Target, the protein component of ribonuclease P from Eubacteriales: MSKVLTLKKRKNFRQVYKYGFFVSNRLLVLYFLKNKENKKGHFGFVVSKKVGKAVVRNRLRRLLKEVCRLNEAIFPKDYNIVILARKGAAKESYHSLKMCLLKLSKNAQEKGGFNVN

Starting binder, a 63-residue miniprotein: DDREEIRRLVRKVKRKLRKLNGPQVGQYRNEVRSALSNGDREDAIDLLEDILFAVEFIEEDDD

The predicted pose of the binder on its target:
Amino acid sequence: MSKVLTLKKRKNFRQVYKYGFFVSNRLLVLYFLKNKENKKGHFGFVVSKKVGKAVVRNRLRRLLKEVCRLNEAIFPKDYNIVILARKGAAKESYHSLKMCLLKLSKNAQEKGGFNVN
Amino acid sequence: DDREEIRRLVRKVKRKLRKLNGPQVGQYRNEVRSALSNGDREDAIDLLEDILFAVEFIEEDDD
Repeated sequence: MSKVLTLKKRKNFRQVYKYGFFVSNRLLVLYFLKNKENKKGHFGFVVSKKVGKAVVRNRLRRLLKEVCRLNEAIFPKDYNIVILARKGAAKESYHSLKMCLLKLSKNAQEKGGFNVN
Repeated sequence: DDREEIRRLVRKVKRKLRKLNGPQVGQYRNEVRSALSNGDREDAIDLLEDILFAVEFIEEDDD
């Protein structure tokens, strides 16, 4: 299994927030920004301080990363994607987060005009 | 008071959005409007705080 490529620099997160489009619900906010020249996209994982203490936030971050790693088909390949976990996500399971990401990605496809492939 | 906190957050977000240029400013404005119409005040505050985080993060880039 390959590892999820992650955003490393604050500038790259900022570009996604500034120029990307987003969809959200009570649990998560997903931001999408198309990469140049069909380069494989990177994931950024942000967990709101409102979720809890560092141990809780780190667990949630790892859980979201694992969902994305095992379910890359949910997301477009050529996009940098930032996933912000909101307060409501604090106690959610792998399956719940997967279903949430699936629903939000489908919503984004309809609004943003991209297709997963 | 949740109503007062909501008003405070809306004012702060709107002030910052006026300073921004970018394709997503309109979407952020729509999210503020959604928060103002939200019957769940705790959720509205949470939404506004998340919007503020994003807008402030965009500002960090300025020299």

The site combines a target helix bearing Arg10, Phe13, Arg14, Tyr17 and Lys18 with strands bearing Phe22, Val29, Tyr31 and Leu84. The target's Arg26, Lys50 and Arg86 add further positive charge. The binder meets this surface with its second and third helices and adjoining loops. All structures and outcomes here are computed predictions, not measurements. Each variant is built on, and compared with, the best design so far, called the incumbent.

## Variant 1: position 50

Asp50, in the binder's third helix, forms salt bridges with target Lys50 and Arg86 and rests against Leu84 and Arg86. If we introduce isoleucine in place of Asp50, we see much tighter predicted binding, and this variant becomes the incumbent. Isoleucine keeps the packing but loses both salt bridges, and binder Phe53 leaves target Val46. A nonpolar group probably suits the neighborhood of Leu84 better than a carboxylate, which is costly to strip of water.

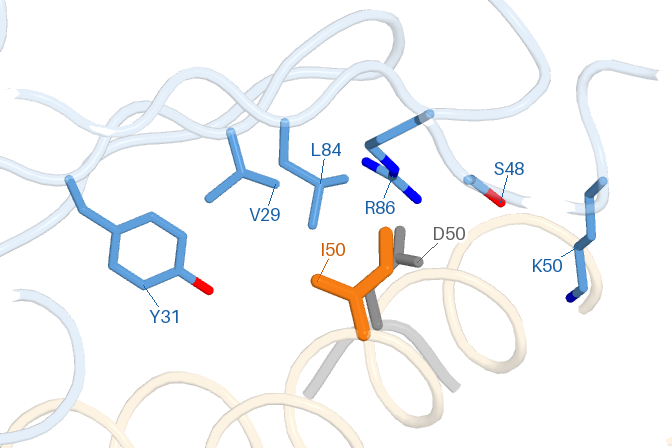
Isoleucine (orange) in place of binder Asp50 (gray), with target residues in blue, including Lys50, Leu84 and Arg86. Only one of the repeated predictions is pictured each time, with dashes for its possible hydrogen bonds; the description keeps to bonds found in a majority of the models.

## Variant 2: position 58

The mutation is valine in place of Ile58, a third-helix residue that contacts target Tyr17 and Lys18 and makes a backbone hydrogen bond to Arg14. Predicted engagement of the target wanes. Valine retains both packing partners, but the hydrogen bond goes, and binder Gln24 shifts away from target Tyr19 and Gly20. Isoleucine's extra carbon may help seat the helix.

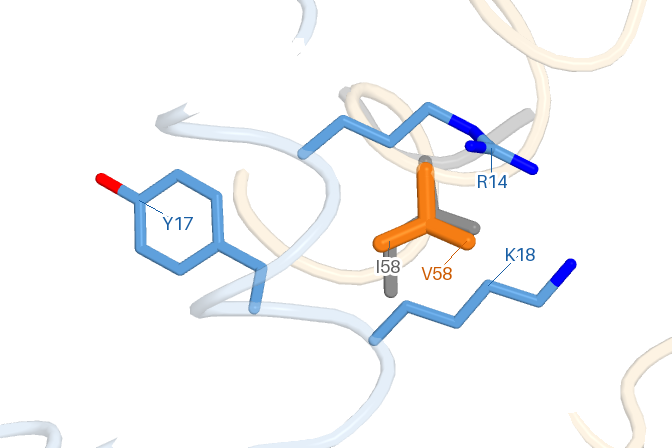
Valine in place of binder Ile58, beside target Arg14, Tyr17 and Lys18.

## Variant 3: position 31

Glu31, in the binder's second helix, lies against target Phe22. The variant with aspartate in place of Glu31 loses much of its predicted affinity. Aspartate still touches Phe22, while binder Leu47 loses contact with target Arg86. These changes explain little, though the shorter chain may hold its charge too near the ring, and aspartate is a poorer helix former.

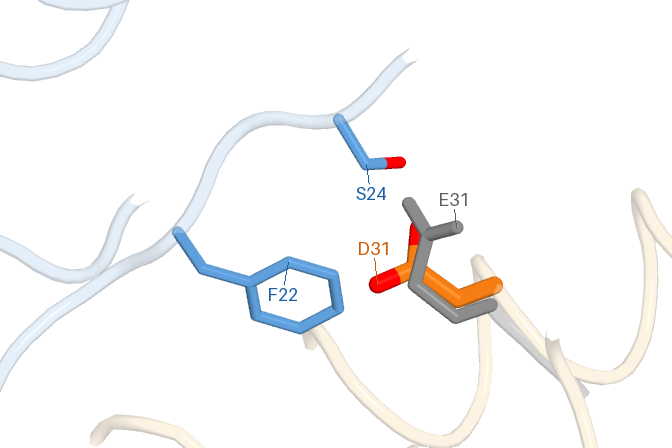
Aspartate in place of binder Glu31, beside target Phe22 and Ser24.

## Variant 4: position 28

Tyr28, also in the second helix, hydrogen-bonds to the backbone of target Tyr17 and leans on Phe22. Grafting valine in place of Tyr28 onto the incumbent loosens its predicted grip. Valine still meets Phe22, but its side chain cannot hydrogen-bond. Binder Gln24 takes over the bond to Tyr17 while losing contact with target Tyr19, Gly20 and Phe21, apparently a poor exchange.

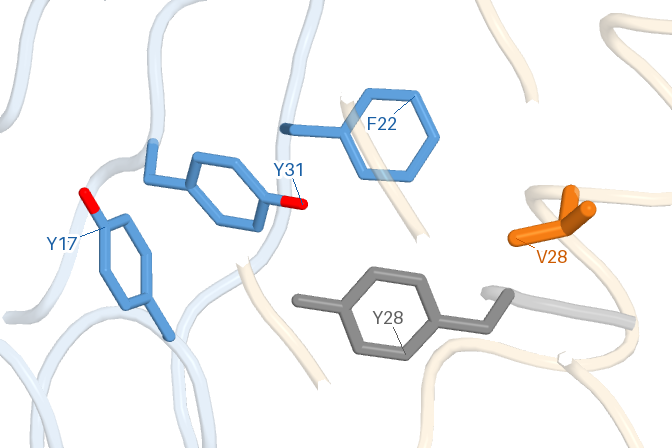
Valine in place of binder Tyr28, beside target Tyr17, Phe22 and Tyr31.

## Variant 5: positions 27 and 40

Gln27, in the binder's second helix, touches target Phe22 and hydrogen-bonds to its backbone, while Asp40, in a binder loop, forms a salt bridge with target Arg26. If we introduce glutamate in place of both Gln27 and Asp40, the model shows much looser binding. Glu27 stays against Phe22 but trades the hydrogen bond for a salt bridge with target Lys111. Glu40 makes no lasting contact. Either mutation, or both, could be responsible.

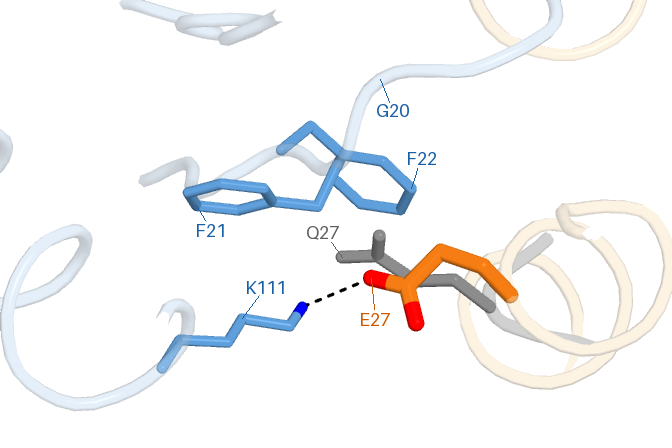
Glutamate in place of binder Gln27, beside target Phe21, Phe22 and Lys111.

## Variant 6: position 27

Lysine in place of Gln27 alters the same binder contact with the side chain and backbone of target Phe22. Computed engagement falls sharply. Lysine only grazes target Gly20 and Phe21, and binder Gln24 also leaves Phe21. A positive charge near target Lys111 is plausibly unwelcome and may draw the side chain off Phe22.

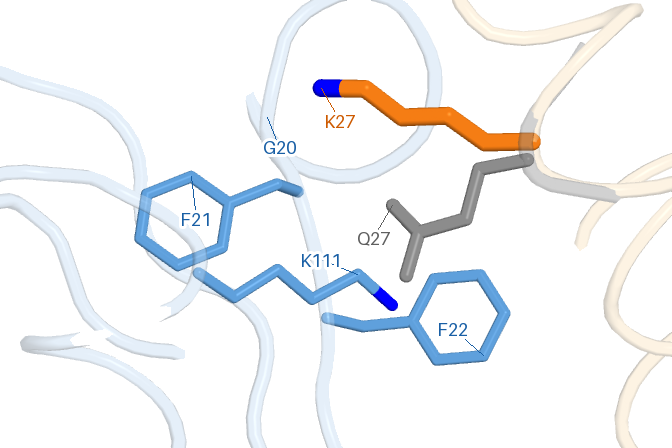
Lysine in place of binder Gln27, beside target Gly20, Phe21, Phe22 and Lys111.

## Variant 7: positions 27 and 50

This variant has valine in place of Gln27, the binder's hydrogen-bonding partner for target Phe22, and methionine in place of Ile50, which contacts target Leu84 and Arg86. It is predicted to lose a great deal of affinity. Valine touches Phe22 without the hydrogen bond, and methionine exchanges Arg86 for target Val29. Binder Phe53 regains target Val46 and binder Asp61 pairs with target Arg14, evidently without compensating. The two mutations' effects cannot be separated.

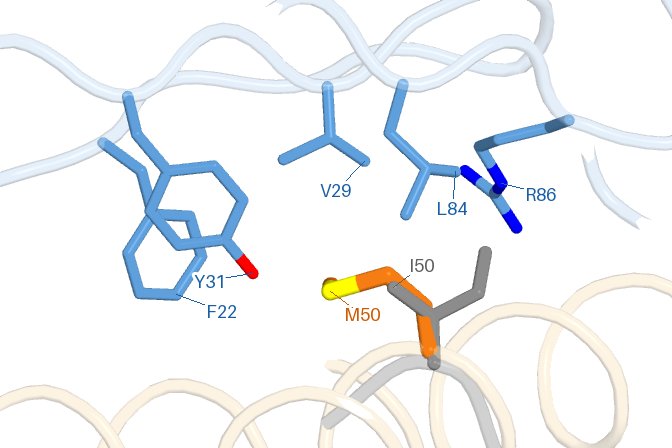
Methionine in place of binder Ile50, beside target Val29, Leu84 and Arg86.

## Variant 8: position 62

Asp62, in the binder's acidic tail, forms a salt bridge with target Arg14. Putting alanine in place of Asp62 leaves the modelled grip about the same, and the incumbent stands. Alanine has no stable target contact, and binder Gln24 loses its hydrogen bond to target Gly20. An exposed ion pair on a mobile terminus probably contributes little.

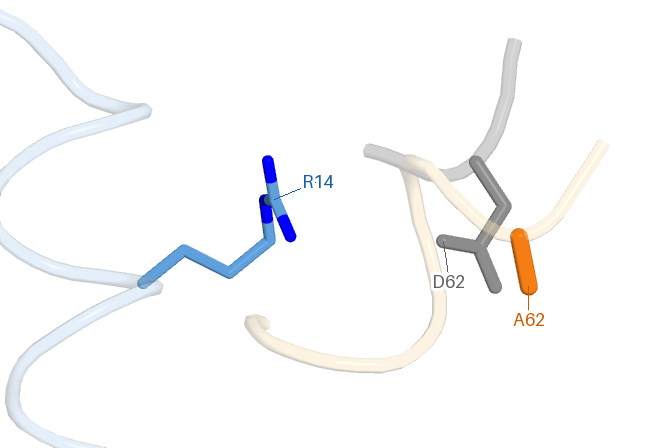
Alanine in place of binder Asp62, beside target Arg14.

## Variant 9: position 22

Gly22, in the loop before the binder's second helix, makes no persistent target contact. With serine in place of Gly22, we see tighter predicted binding, and this variant becomes the incumbent, carrying Ser22 and Ile50. Serine touches target Lys18 and hydrogen-bonds to its backbone. Binder Gln24 moves its hydrogen bond from target Gly20 to Tyr19, and binder Glu31 gains one to target Ser24. The small polar side chain likely anchors a loop that glycine leaves flexible.

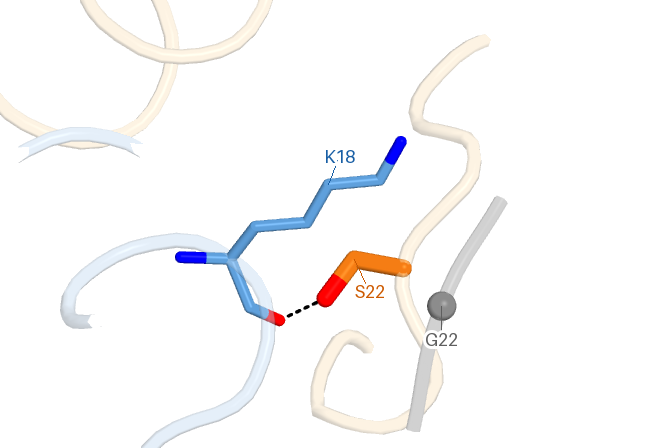
Serine in place of binder Gly22, beside target Lys18.

## Variant 10: position 28

Phenylalanine in place of Tyr28 removes only the hydroxyl from the binder residue that bonds to the backbone of target Tyr17 and contacts Phe22. Predicted engagement weakens. The ring now scarcely reaches Phe22, and binder Gln24 again takes up the Tyr17 bond, abandoning target Tyr19. The hydroxyl thus appears both to supply a hydrogen bond and to position the ring.

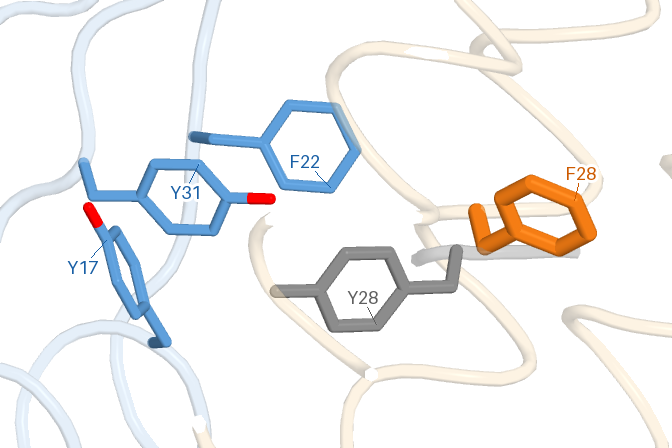
Phenylalanine in place of binder Tyr28, beside target Tyr17, Phe22 and Tyr31.

## Variant 11: position 57

Phe57, late in the binder's third helix, nestles among target Arg10, Phe13, Arg14 and Tyr17. The variant with methionine in place of Phe57 roughly keeps its predicted affinity and is not carried forward. Methionine retains all these partners except Phe13, while binder Ile58 loses its backbone bond to Arg14. Nonpolar bulk seems to matter more here than aromaticity.

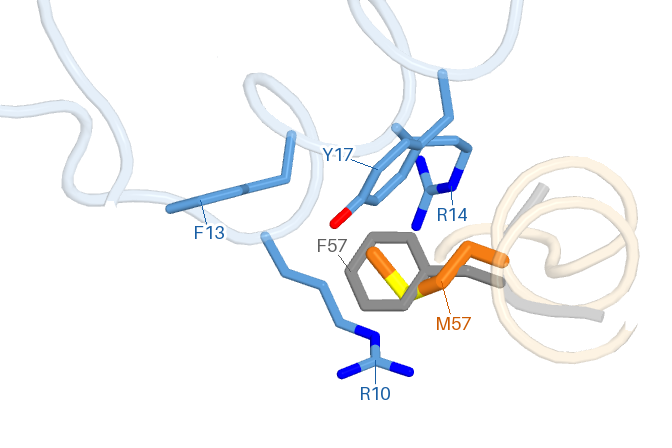
Methionine in place of binder Phe57, beside target Arg10, Phe13, Arg14 and Tyr17.

## Variant 12: position 27

Binder Gln27 now touches target Phe21 as well as Phe22, and still bonds to the latter's backbone. Grafting aspartate in place of Gln27 leaves the predicted grip essentially unchanged, so the incumbent stays. Aspartate loses the hydrogen bond but remains on Phe22 and pairs with target Lys111. Binder Asp43 and Asp61 gain salt bridges with target Arg26 and Arg14, respectively. These ion pairs may offset the lost bond, which is apparently not indispensable.

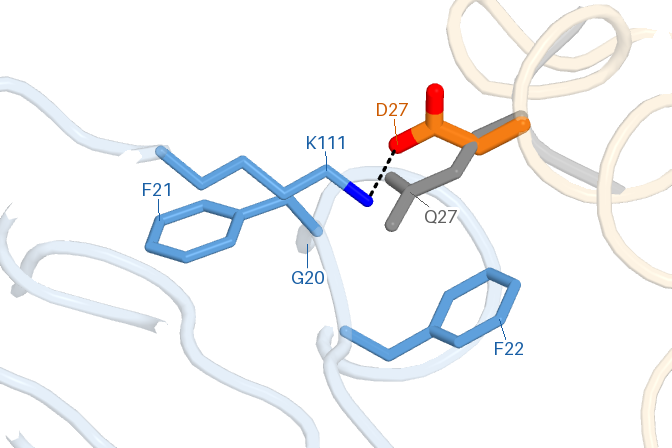
Aspartate in place of binder Gln27, beside target Phe21, Phe22 and Lys111.

## Variant 13: position 31

In the current incumbent, binder Glu31 both contacts target Phe22 and hydrogen-bonds to Ser24. If we introduce aspartate in place of Glu31 here, predicted binding is much looser. Aspartate keeps Phe22 but misses Ser24, and binder Ser22 and Gln27 lose packing against target Lys18 and Phe21, respectively. Since this mutation also fares badly before the Ser24 bond exists, glutamate's length or helix preference probably matters beyond that bond.

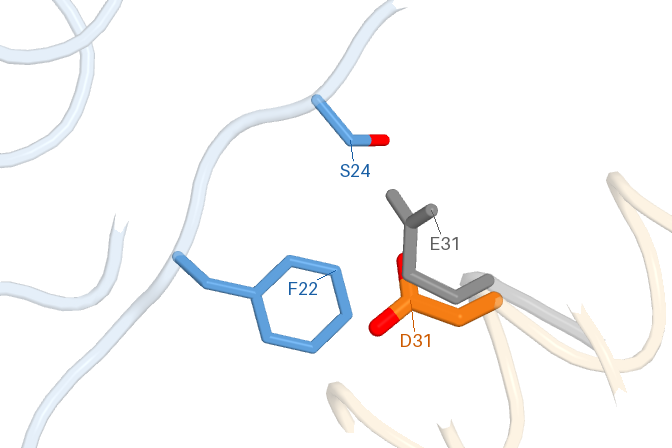
Aspartate in place of binder Glu31 in the Ser22 background, beside target Phe22 and Ser24.

## Variant 14: position 43

The mutation is glycine in place of Asp43, which sits early in the binder's third helix, touches target Arg26, and holds Arg86 by a salt bridge and a backbone hydrogen bond. Modelled engagement declines. Of these contacts only the backbone bond survives. An acidic side chain probably earns its place between the two arginines, and glycine may also destabilize the helix.

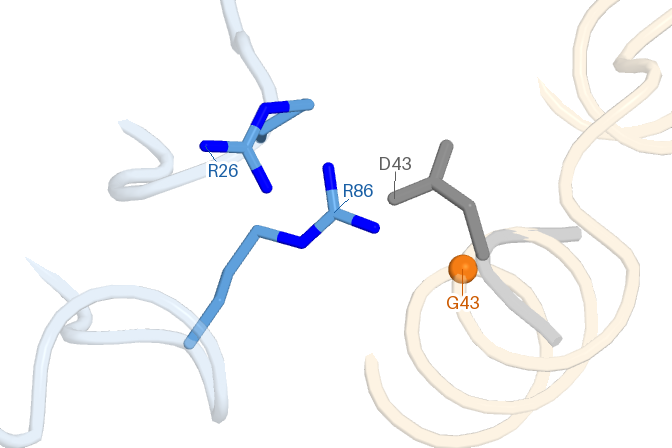
Glycine in place of binder Asp43, beside target Arg26 and Arg86.

## Variant 15: positions 43 and 54

This variant combines proline in place of Asp43, the binder's link to target Arg26 and Arg86, with lysine in place of Ala54, a third-helix residue facing target Tyr17. It loses predicted affinity by a wide margin. Proline keeps only the backbone bond to Arg86. Lysine contacts target Tyr17 and Tyr31, while binder Phe53 loses Tyr17. The missing salt bridge and a long, charged chain among aromatics may both cost, but neither is tested alone here.

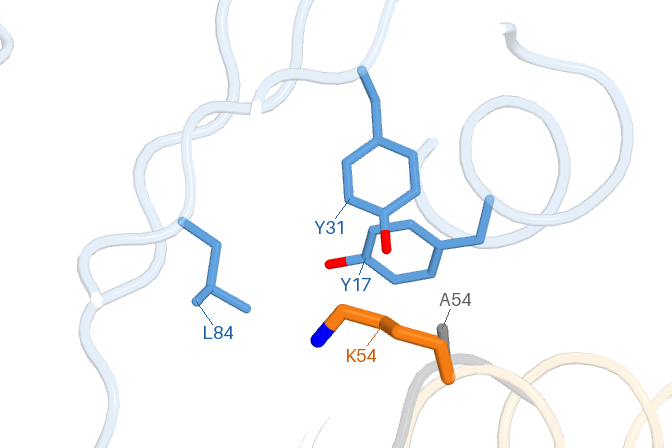
Lysine in place of binder Ala54, beside target Tyr17, Tyr31 and Leu84.

## Variant 16: position 28

Binder Tyr28 still joins the backbone of target Tyr17 to the side chain of Phe22. Putting leucine in place of Tyr28 greatly loosens the predicted grip. Leucine only brushes Phe22, and binder Gln24 again swings to Tyr17, giving up target Tyr19. All three replacements lack tyrosine's hydroxyl, the likely common cause, although the contacts do not explain why leucine costs most.

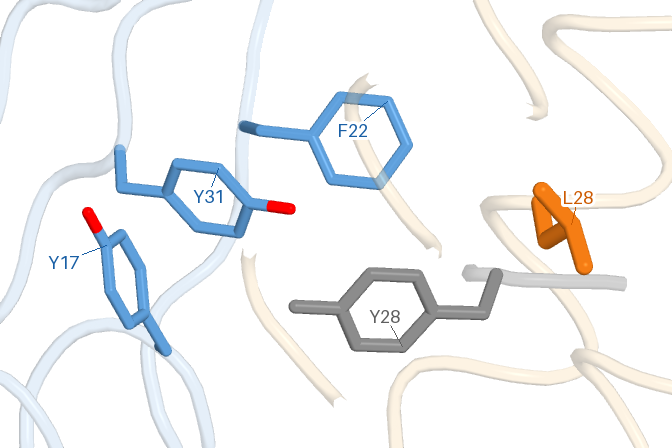
Leucine in place of binder Tyr28, beside target Tyr17, Phe22 and Tyr31.

## Variant 17: positions 50 and 61

Binder Ile50 contacts target Val29, Leu84 and Arg86, while Asp61, in the binder's tail, pairs with target Arg10 and touches Arg14. With phenylalanine in place of Ile50 and glutamine in place of Asp61, we see tighter predicted binding, and both mutations enter the incumbent. Phe50 leaves Arg86 and spans target Phe22, Val29, Tyr31 and Leu84, whereas Gln61 only skims Arg14. Binder Tyr28 gains packing and a hydrogen bond with target Tyr31, and binder Glu60 pairs with Arg14, though binder Ala54 loses target Tyr17. Fuller coverage of the nonpolar patch is a plausible cause, but neither mutation is isolated.

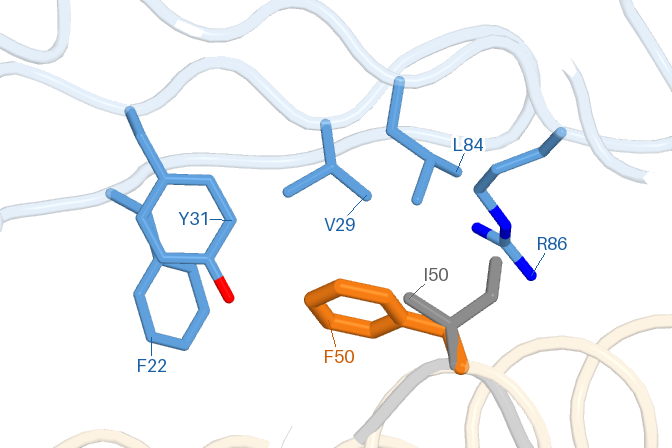
Phenylalanine in place of binder Ile50, beside target Phe22, Val29, Tyr31 and Leu84.

## Variant 18: positions 57 and 60

The mutations are tryptophan in place of Phe57, which contacts target Arg10, Phe13, Arg14 and Tyr17, and methionine in place of Glu60, a tail residue paired with both those arginines. Predicted engagement persists largely unchanged, and the incumbent is retained. Tryptophan keeps the same partners, while methionine makes only a backbone hydrogen bond to Arg14. Both positions may be tolerant, or opposing effects may cancel.

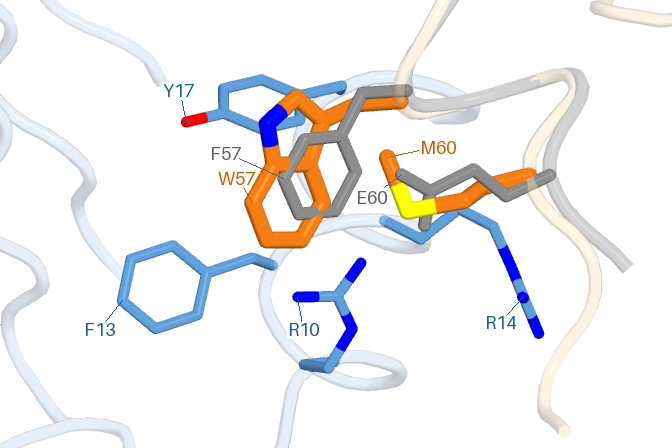
Tryptophan and methionine in place of binder Phe57 and Glu60, beside target Arg10, Phe13, Arg14 and Tyr17.

## Variant 19: position 43

Binder Asp43 still touches target Arg26 and forms a salt bridge and backbone bond with Arg86. The variant with histidine in place of Asp43 loses predicted affinity. Histidine packs against and hydrogen-bonds to Arg26 but releases Arg86, and binder Asp46 loses its salt bridge with target Lys50. As with glycine and proline, the absent negative charge is a likely contributor.

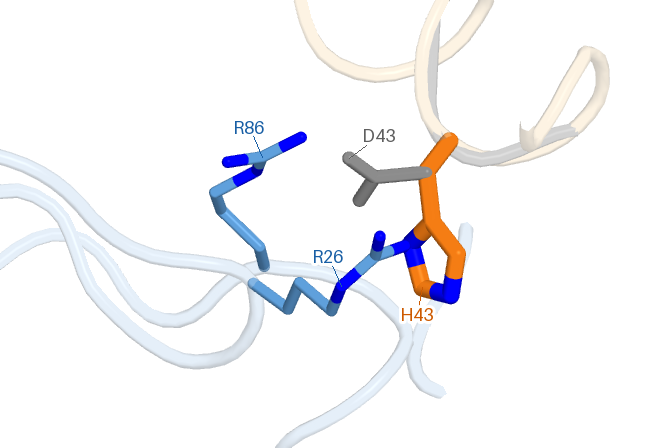
Histidine in place of binder Asp43, beside target Arg26 and Arg86.

## What the predictions favor

The best design overall is variant 17, with Ser22, Phe50 and Gln61. Its interface is modelled with confidence, and its predicted binding is far stronger than that of the starting binder.

Its sequence: DDREEIRRLVRKVKRKLRKLNSPQVGQYRNEVRSALSNGDREDAIDLLEFILFAVEFIEEQDD

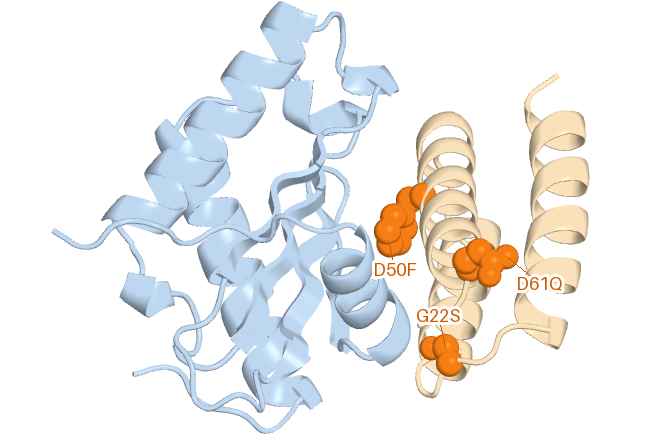
The final complex, with the target in pale blue, the binder in pale orange and side chains that differ from the start as orange spheres.

The predictions favor a nonpolar center flanked by backbone hydrogen bonds and acidic groups. At binder position 50, isoleucine is much preferred to aspartate, and the best design uses phenylalanine to cover target Phe22, Val29, Tyr31 and Leu84. Along the target's Tyr17 to Phe22 stretch, the binder does best with serine at 22, tyrosine at 28, glutamate at 31, and glutamine or aspartate at 27. Against the target helix, binder position 57 accepts several large nonpolar side chains, and 58 prefers isoleucine to valine. Binder Asp43 is favored beside target Arg26 and Arg86, whereas individual charges in the tail seem more dispensable.

The predictions argue against removing the hydroxyl of binder Tyr28, shortening Glu31, neutralizing Asp43 or placing lysine at 27. Lysine at 54 and glutamate at 40 are also suspect, though each appears only alongside another mutation.